# A minibinder against a PTS EIIA domain from Collinsella

The surface this binder covered was a patch of strands bordered by loops and short helices, with aromatic and methionine side chains toward the middle and several acidic ones around the rim. It belonged to a PTS EIIA type-1 domain-containing protein from Collinsella. All the structures and binding changes described here were computed, and none was measured at the bench.

The target sequence: MGLFSKLFTKEADTSAPAPSVLCPVTGTLADISTVADQAFASKAMGDGVAIVPTEGAVIAPVSGTVDALFPTGHAFGITGDNGITVMVHVGIDTVEMQGDGFTLHVAQGDRVTAGQKLLDIDIEKIRAAGYDPVTMCLVAEHTCSGNLHKHDDGSVTVQDTAIWFA

The starting binder, 88 residues in four helices: MSERIKELIRRIKKYKEKQDKLVELYPDIDKERIKELAKKYLENPKSLSEEEREEFKKYYSGNVPDSVFAVLAMLEIPAARELKKELE

Co-folded model of the target and the binder:
């Protein structure tokens, strides 16, 4: 009964907003093809956005379960309740920091709500160490109908939709 | 077959497909070792020795191909465990 009720609640909400993904950070959109890695630039791992952060709060882009989380928090995957699994990767080659500049507020396996802060990053420390804080957010898997759309270029906040299906 | 079981099978297949594509792009990924360490970490982070923890950090350290592979593995492993549980 409980599993059936849970499934029924999800399936019955035909008036729900279109499935979407929030921007995980406040910042400036960058062309994901300019990220120096073929995994993102080729879209082989999924289409998505790149954001150069201007604020250090990193939020959950979807409600769901944090099924992949490294101890540093720089990369994580959330299996979204809306049928979208997102992958977020903060920065390029930040290994020498060993988690310095990353403050984690959630744990592997936690349930999270879209917009909930997951970690804080110290953008100044990342840049001072010589690393690029650019943040990639992509759709790793989805069950949505329609086409994938992405936010236009420019400035975004964590209240803006980054990706949606329609 | 329940909708949850169908969903889990679909997700696991997609994560494995993306893992394979990533290794095609980046043949130097040590996929078996990354999966081994990811499984240990997901079962109990403290089960990794200090040396294994430092090795795992090198794989997920912001080197995008290794980090992406590790995330895909960490998404797959819990889904596979849940599928096994649902079939019991």

Each variant carried one edit to the binder and was compared with the template, the best design up to that point.

## Lysine in place of Tyr26

We began with lysine in place of Tyr26, a loop residue that hydrogen-bonded to the target's Asp37 and to the backbone of Gln38 and Ala39, while resting on Ala39. This edit was expected to hurt binding badly, and the variant could not be placed reliably on the target. Lysine might have paired with the aspartate, but it probably could not replace a rigid ring holding a hydroxyl among several partners.

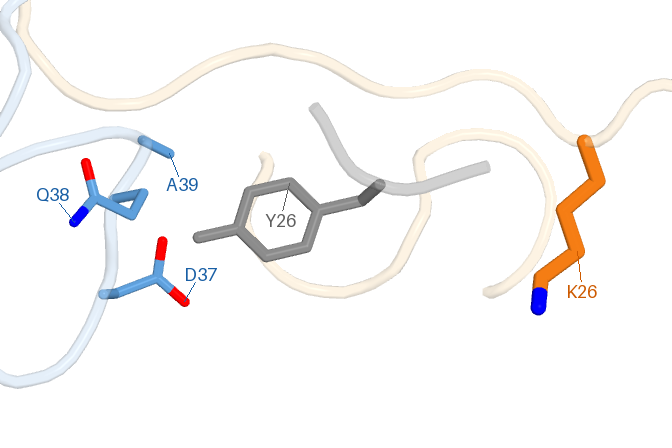
Lysine in place of Tyr26, laid onto the template's pose near target Asp37, Gln38 and Ala39, with the old side chain gray, the new one orange and the target's residues blue. Dashes in these pictures mark polar contacts in a single prediction; the description keeps to bonds found in a majority of the models.

## Tyrosine in place of Lys18

In helix 1, Lys18 lay against the target's Met45 and Ala140 and hydrogen-bonded to the Met45 backbone. Tyrosine in its place was expected to hurt. The ring kept both neighbors and added Ala44, but its hydrogen bond went to the Ala140 backbone instead, and binder Ser67 lost its bond to target His74. The flexible lysine may have suited this spot better.

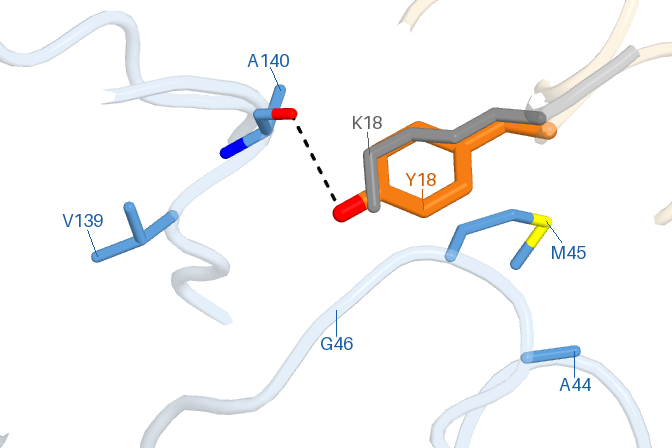
Tyrosine in place of Lys18, with target Ala44, Met45 and Ala140.

## Phenylalanine in place of Val64

Next came phenylalanine in place of Val64, which sat at the start of helix 4 against target Asp37 and Phe40. The prediction was that this would hurt. The ring also reached target Ala39, while binder Tyr26 lost its hold on that residue and the bond from Ser67 to target His74 disappeared. The newcomer seemed to crowd its own neighbors.

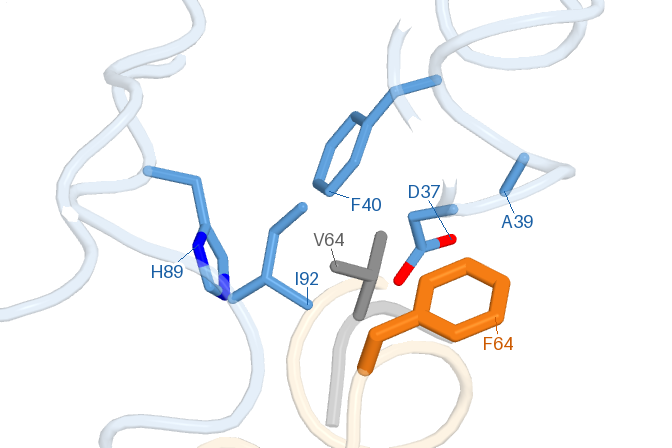
Phenylalanine in place of Val64, with target Asp37, Ala39 and Phe40.

## Arginine in place of Glu7

Glu7, early in helix 1, only grazed target Thr143. Putting arginine there was expected to help, and this variant became the template. The arginine made no lasting contact with the target, so contacts did not explain the gain. Reversing the charge may have suited the acidic target Glu141 nearby.

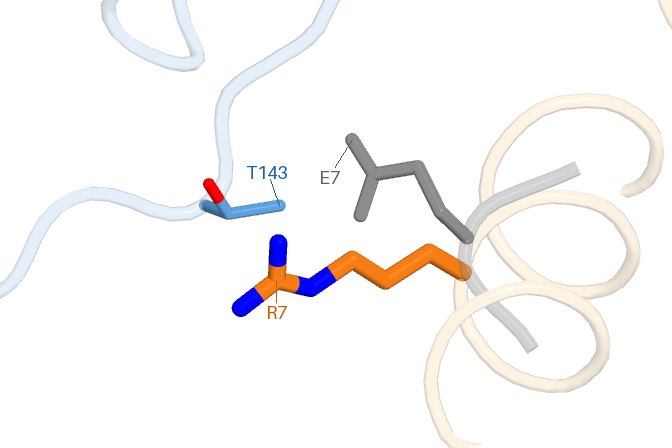
Arginine in place of Glu7, with target Thr143.

## Leucine in place of Ala70

On the template that now carried Arg7, we had leucine in place of Ala70, a helix 4 residue touching target Phe70. It was expected to hurt. Leucine added contacts with target Met45 and Met87, but binder Phe56 came away from Phe70 and Ser67 from target His74. The extra bulk probably disturbed an already close fit.

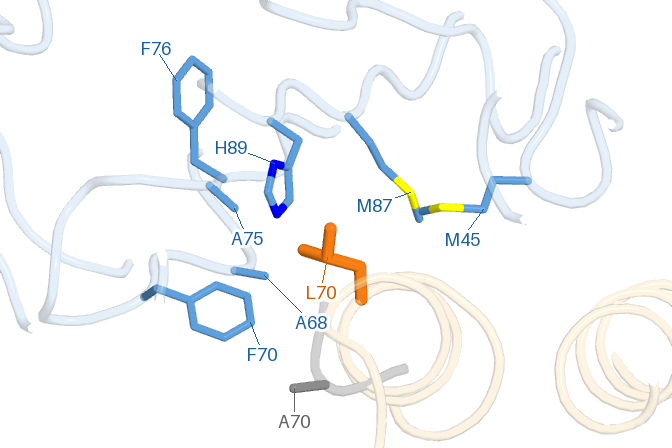
Leucine in place of Ala70, with target Met45, Phe70 and Met87.

## Phenylalanine in place of Tyr60

Tyr60, in helix 3, covered target Phe70, Pro71 and Thr72, and its backbone hydrogen-bonded to His74. Phenylalanine removed only the hydroxyl, yet was expected to hurt severely. The ring now touched just Phe70 and Val95 on the target, the backbone bond was gone, and binder Ala70 and Val71 both left target Phe70. The hydroxyl may have helped seat the ring, though it showed no bond of its own to the target.

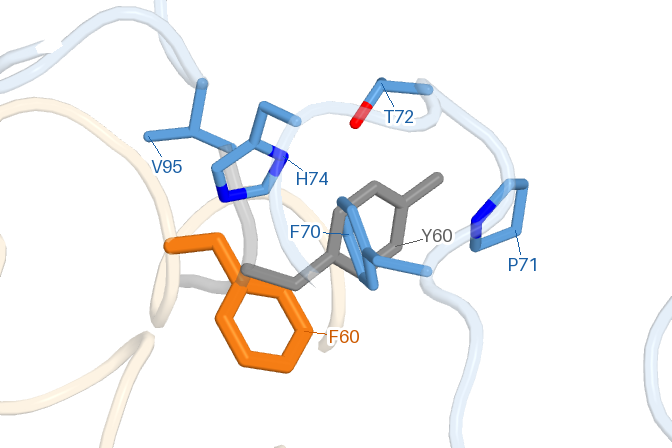
Phenylalanine in place of Tyr60, with target Phe70, Pro71, Thr72, His74 and Val95.

## Glutamine in place of Val68

Glutamine then went in place of Val68, a helix 4 residue nestled among target Phe40, Met45 and Met87. This was expected to hurt a great deal. Glutamine kept the first two contacts but lost Met87. Binder Ser61 gained target Val95, while binder Phe56 lost target Phe70. Burying a polar amide among greasy side chains was the likely cost.

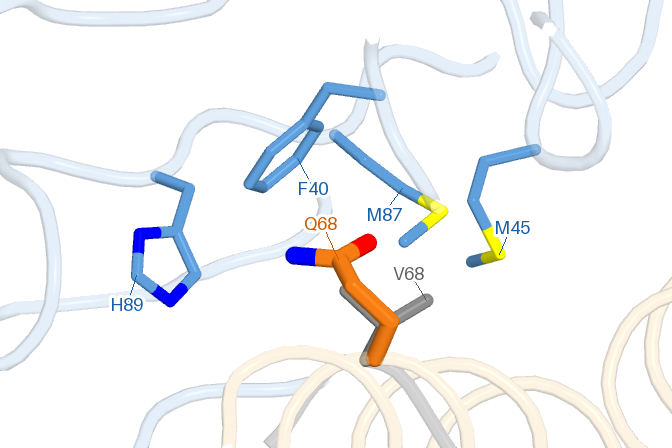
Glutamine in place of Val68, with target Phe40, Met45 and Met87.

## Serine in place of Val64

In this template, Val64 leaned on target Phe40. With serine there, the expectation was that binding would be badly hurt, and no dependable pose emerged. A small polar group presumably could not supply the nonpolar surface that valine offered the ring.

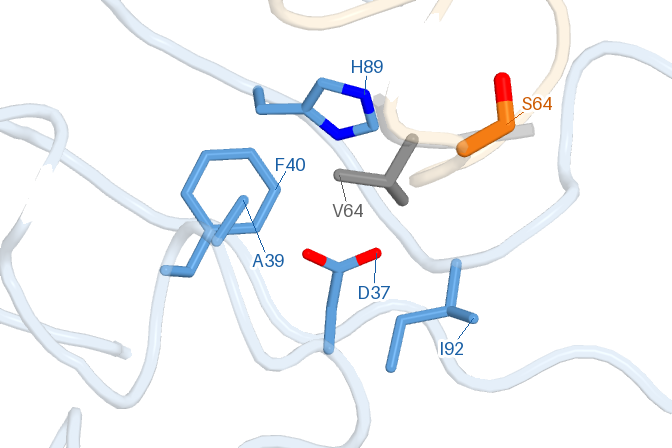
Serine in place of Val64, with target Asp37, Phe40 and Ile92.

## Threonine in place of Ser61

Ser61, in helix 3, merely brushed target Thr72 and Val95. Threonine in its place added one methyl group and was expected to hurt heavily. It just skimmed target Glu96, and the whole binder shifted. Binder Tyr41 and Tyr60 found new contacts, but Tyr15 lost its bond to target Thr85 and Tyr26 lost target Ala39. There may have been little room for anything larger than serine.

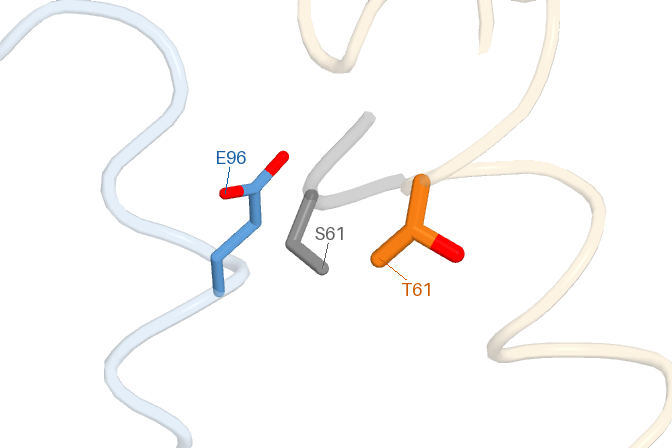
Threonine in place of Ser61, with the old binder laid onto the new pose beside target Glu96.

## Histidine in place of Ser67

Ser67, in helix 4, hydrogen-bonded to target His74. Histidine in its place was expected to hurt greatly, and the binder had no convincing placement. Although histidine can form hydrogen bonds, its ring was probably too large to stand in for a short hydroxyl.

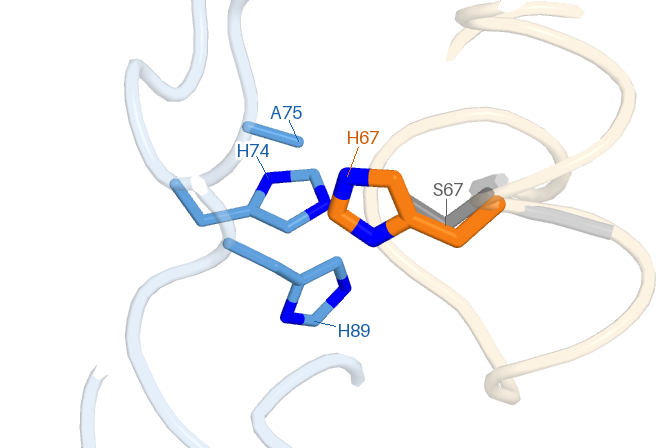
Histidine in place of Ser67, laid onto the template's pose near target His74, Ala75 and His89.

## Proline in place of Ser67

Proline in place of Ser67 changed the same partner of target His74. It was expected to hurt, though less than histidine. Proline rested against target Phe70 and His74 without a hydrogen bond. Binder Arg10 gained a salt bridge to target Glu141 and Val71 reached target Ala75, but binder Tyr60 lost its backbone bond, and Val71 and Met74 left target Phe70. Together, the two variants suggested that this site needed both small size and a hydroxyl.

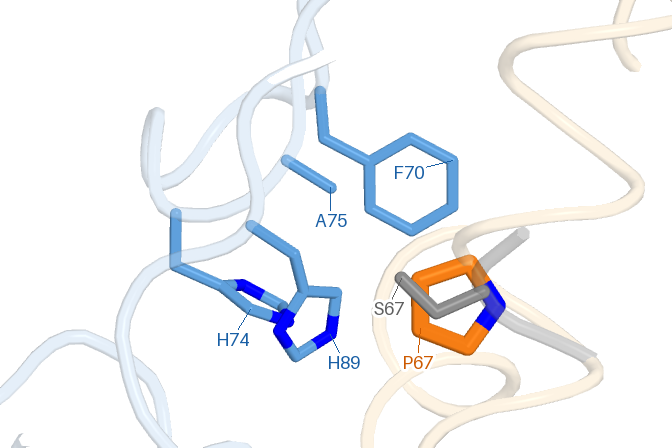
Proline in place of Ser67, with target Phe70, His74 and His89.

## Histidine in place of Leu25

Leu25, at the end of helix 1, lightly touched target Ser42 and Ala44. Exchanging it for histidine was expected to hurt. Histidine found no stable partner on the target, and binder Phe56 slipped off target Phe70. These small changes left the reason unclear.

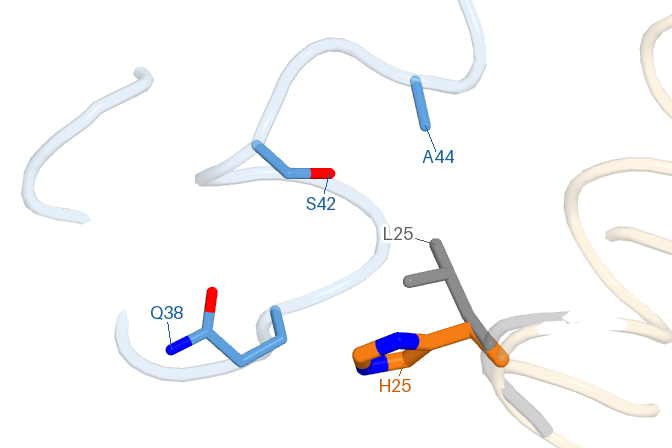
Histidine in place of Leu25, with target Gln38, Ser42 and Ala44.

## Tyrosine in place of Lys21

One turn earlier, Lys21 had only glancing contact with target Ala44. Tyrosine in its place was expected to hurt sharply, leaving the pose uncertain. So slight a contact could not account for this, although the lost charge or the stiff ring may have mattered.

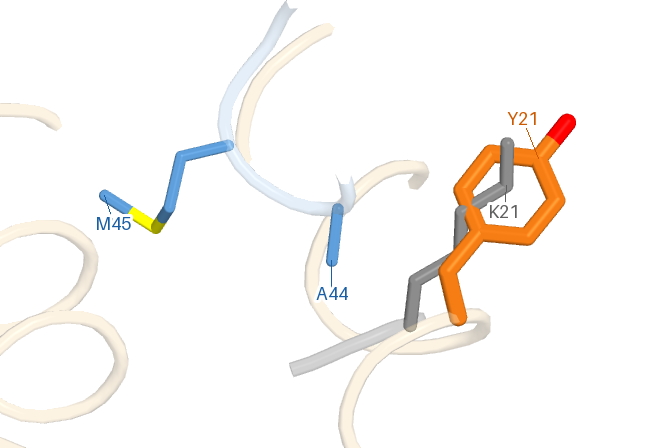
Tyrosine in place of Lys21, with target Ala44 and Met45.

## Asparagine in place of Ser61

We returned to the edge of target Thr72 and Val95 with asparagine in place of Ser61. The edit was expected to hurt a lot. Asparagine held no steady contact, and the binder moved. Its Lys18, Tyr41 and Pro45 made new contacts, but Tyr15, Tyr26 and Phe56 lost target Thr85, Ala39 and Phe70, respectively. As with threonine, a larger side chain seemed to unseat distant parts of the interface.

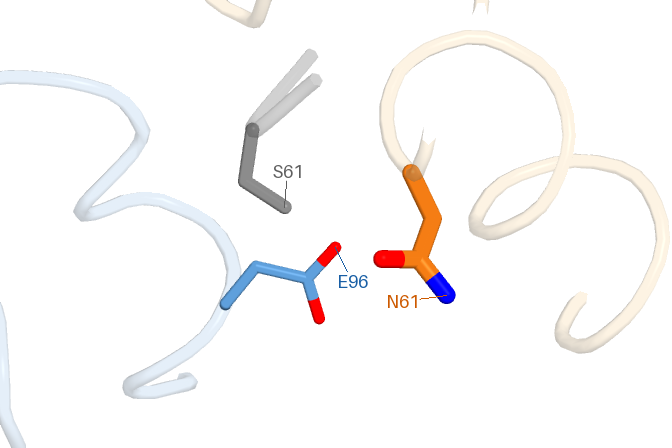
Asparagine in place of Ser61, with the old binder laid onto the new pose beside target Glu96.

## Leucine in place of Val64

Leucine in place of Val64 kept a nonpolar residue opposite target Phe40. It was expected to hurt badly. Leucine touched target Asp37, Phe40 and His89, but binder Tyr26 lost target Ala39 and Ser67 lost target His74, just as with phenylalanine. Since smaller and larger replacements all fared poorly, valine's compact, branched shape probably mattered.

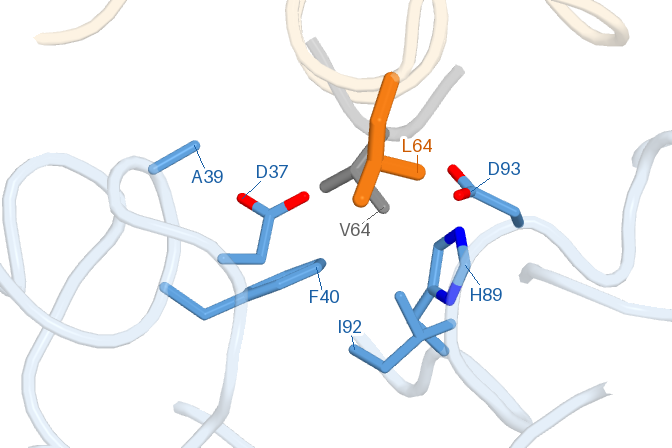
Leucine in place of Val64, with target Asp37, Phe40 and His89.

## Glutamine in place of Pro78

Further along helix 4, Pro78 had no consistent contact with the target. Glutamine in its place was expected to help greatly, and the variant became the template, with Arg7 retained. Gln78 lay against target Asp67. Binder Arg7 and Arg10 gained hydrogen bonds to the backbone of target Gly83 and His142, respectively, although binder Phe56 left target Phe70. Proline cannot donate a backbone hydrogen bond, so replacing it may have steadied the helix as well as adding a contact.

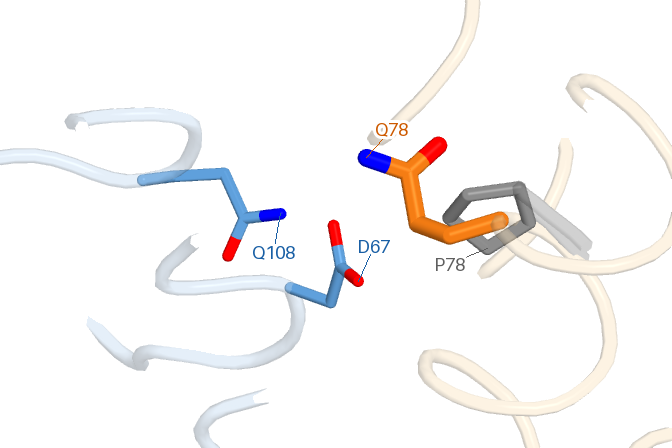
Glutamine in place of Pro78, with target Asp67 and Gln108.

## Asparagine in place of Ser61, alongside Gln78

In the new template, Ser61 lay at the fringe of target Thr72, His74, Val95, Glu96 and Gln98. Asparagine in its place was again expected to hurt severely. This time no trustworthy pose was found, consistent with a tight space around the serine.

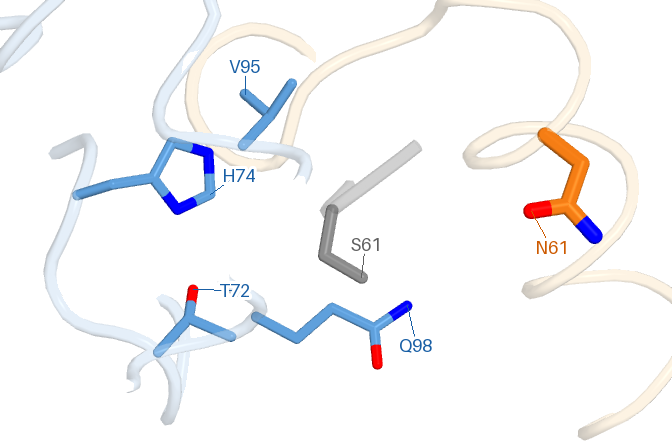
Asparagine in place of Ser61, laid onto the template's pose near target Thr72, His74, Val95 and Gln98.

## The resulting design

The best design carried arginine in place of Glu7 and glutamine in place of Pro78. It was predicted to bind far better than the start, with a confidently modelled interface.

Its sequence: MSERIKRLIRRIKKYKEKQDKLVELYPDIDKERIKELAKKYLENPKSLSEEEREEFKKYYSGNVPDSVFAVLAMLEIQAARELKKELE

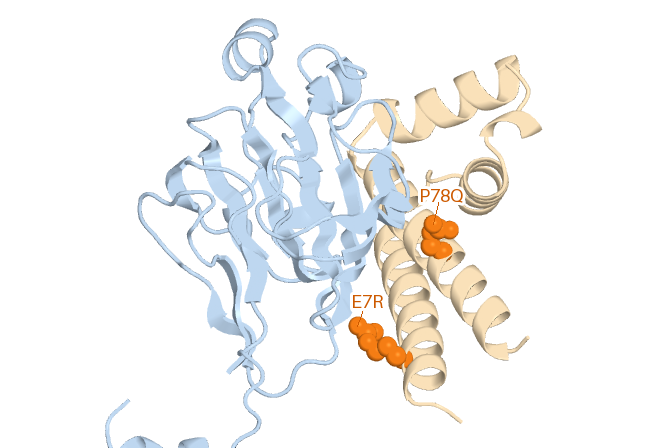
The whole final complex, with the target pale blue, the binder pale orange and the side chains that differ from the start as orange spheres.

## What the predictions favored

The predictions favored a close-fitting nonpolar center on helix 4, with valines at binder positions 64 and 68 against target Phe40, Met45 and Met87, and a small alanine at 70 against target Phe70. Binder Val71, Leu72, Met74 and Leu75 extended this surface but were not tested. Around it, the preferred binder residues were tyrosines at 26 and 60, a serine at 67 bonding to target His74 and His89, and another small serine at 61.

At the rim, they favored keeping binder Lys18, Lys21 and Leu25, with positive charge on helix 1 facing target Glu141, where Arg7 and Arg10 finally formed salt bridges. At binder position 78, they preferred glutamine to proline beside target Asp67.

They argued against polar side chains at binder positions 64 and 68, removing the hydroxyl of Tyr60, and adding bulk at 61, 64, 67 or 70. Larger residues often touched more of the target, but at the expense of contacts their neighbors had been making.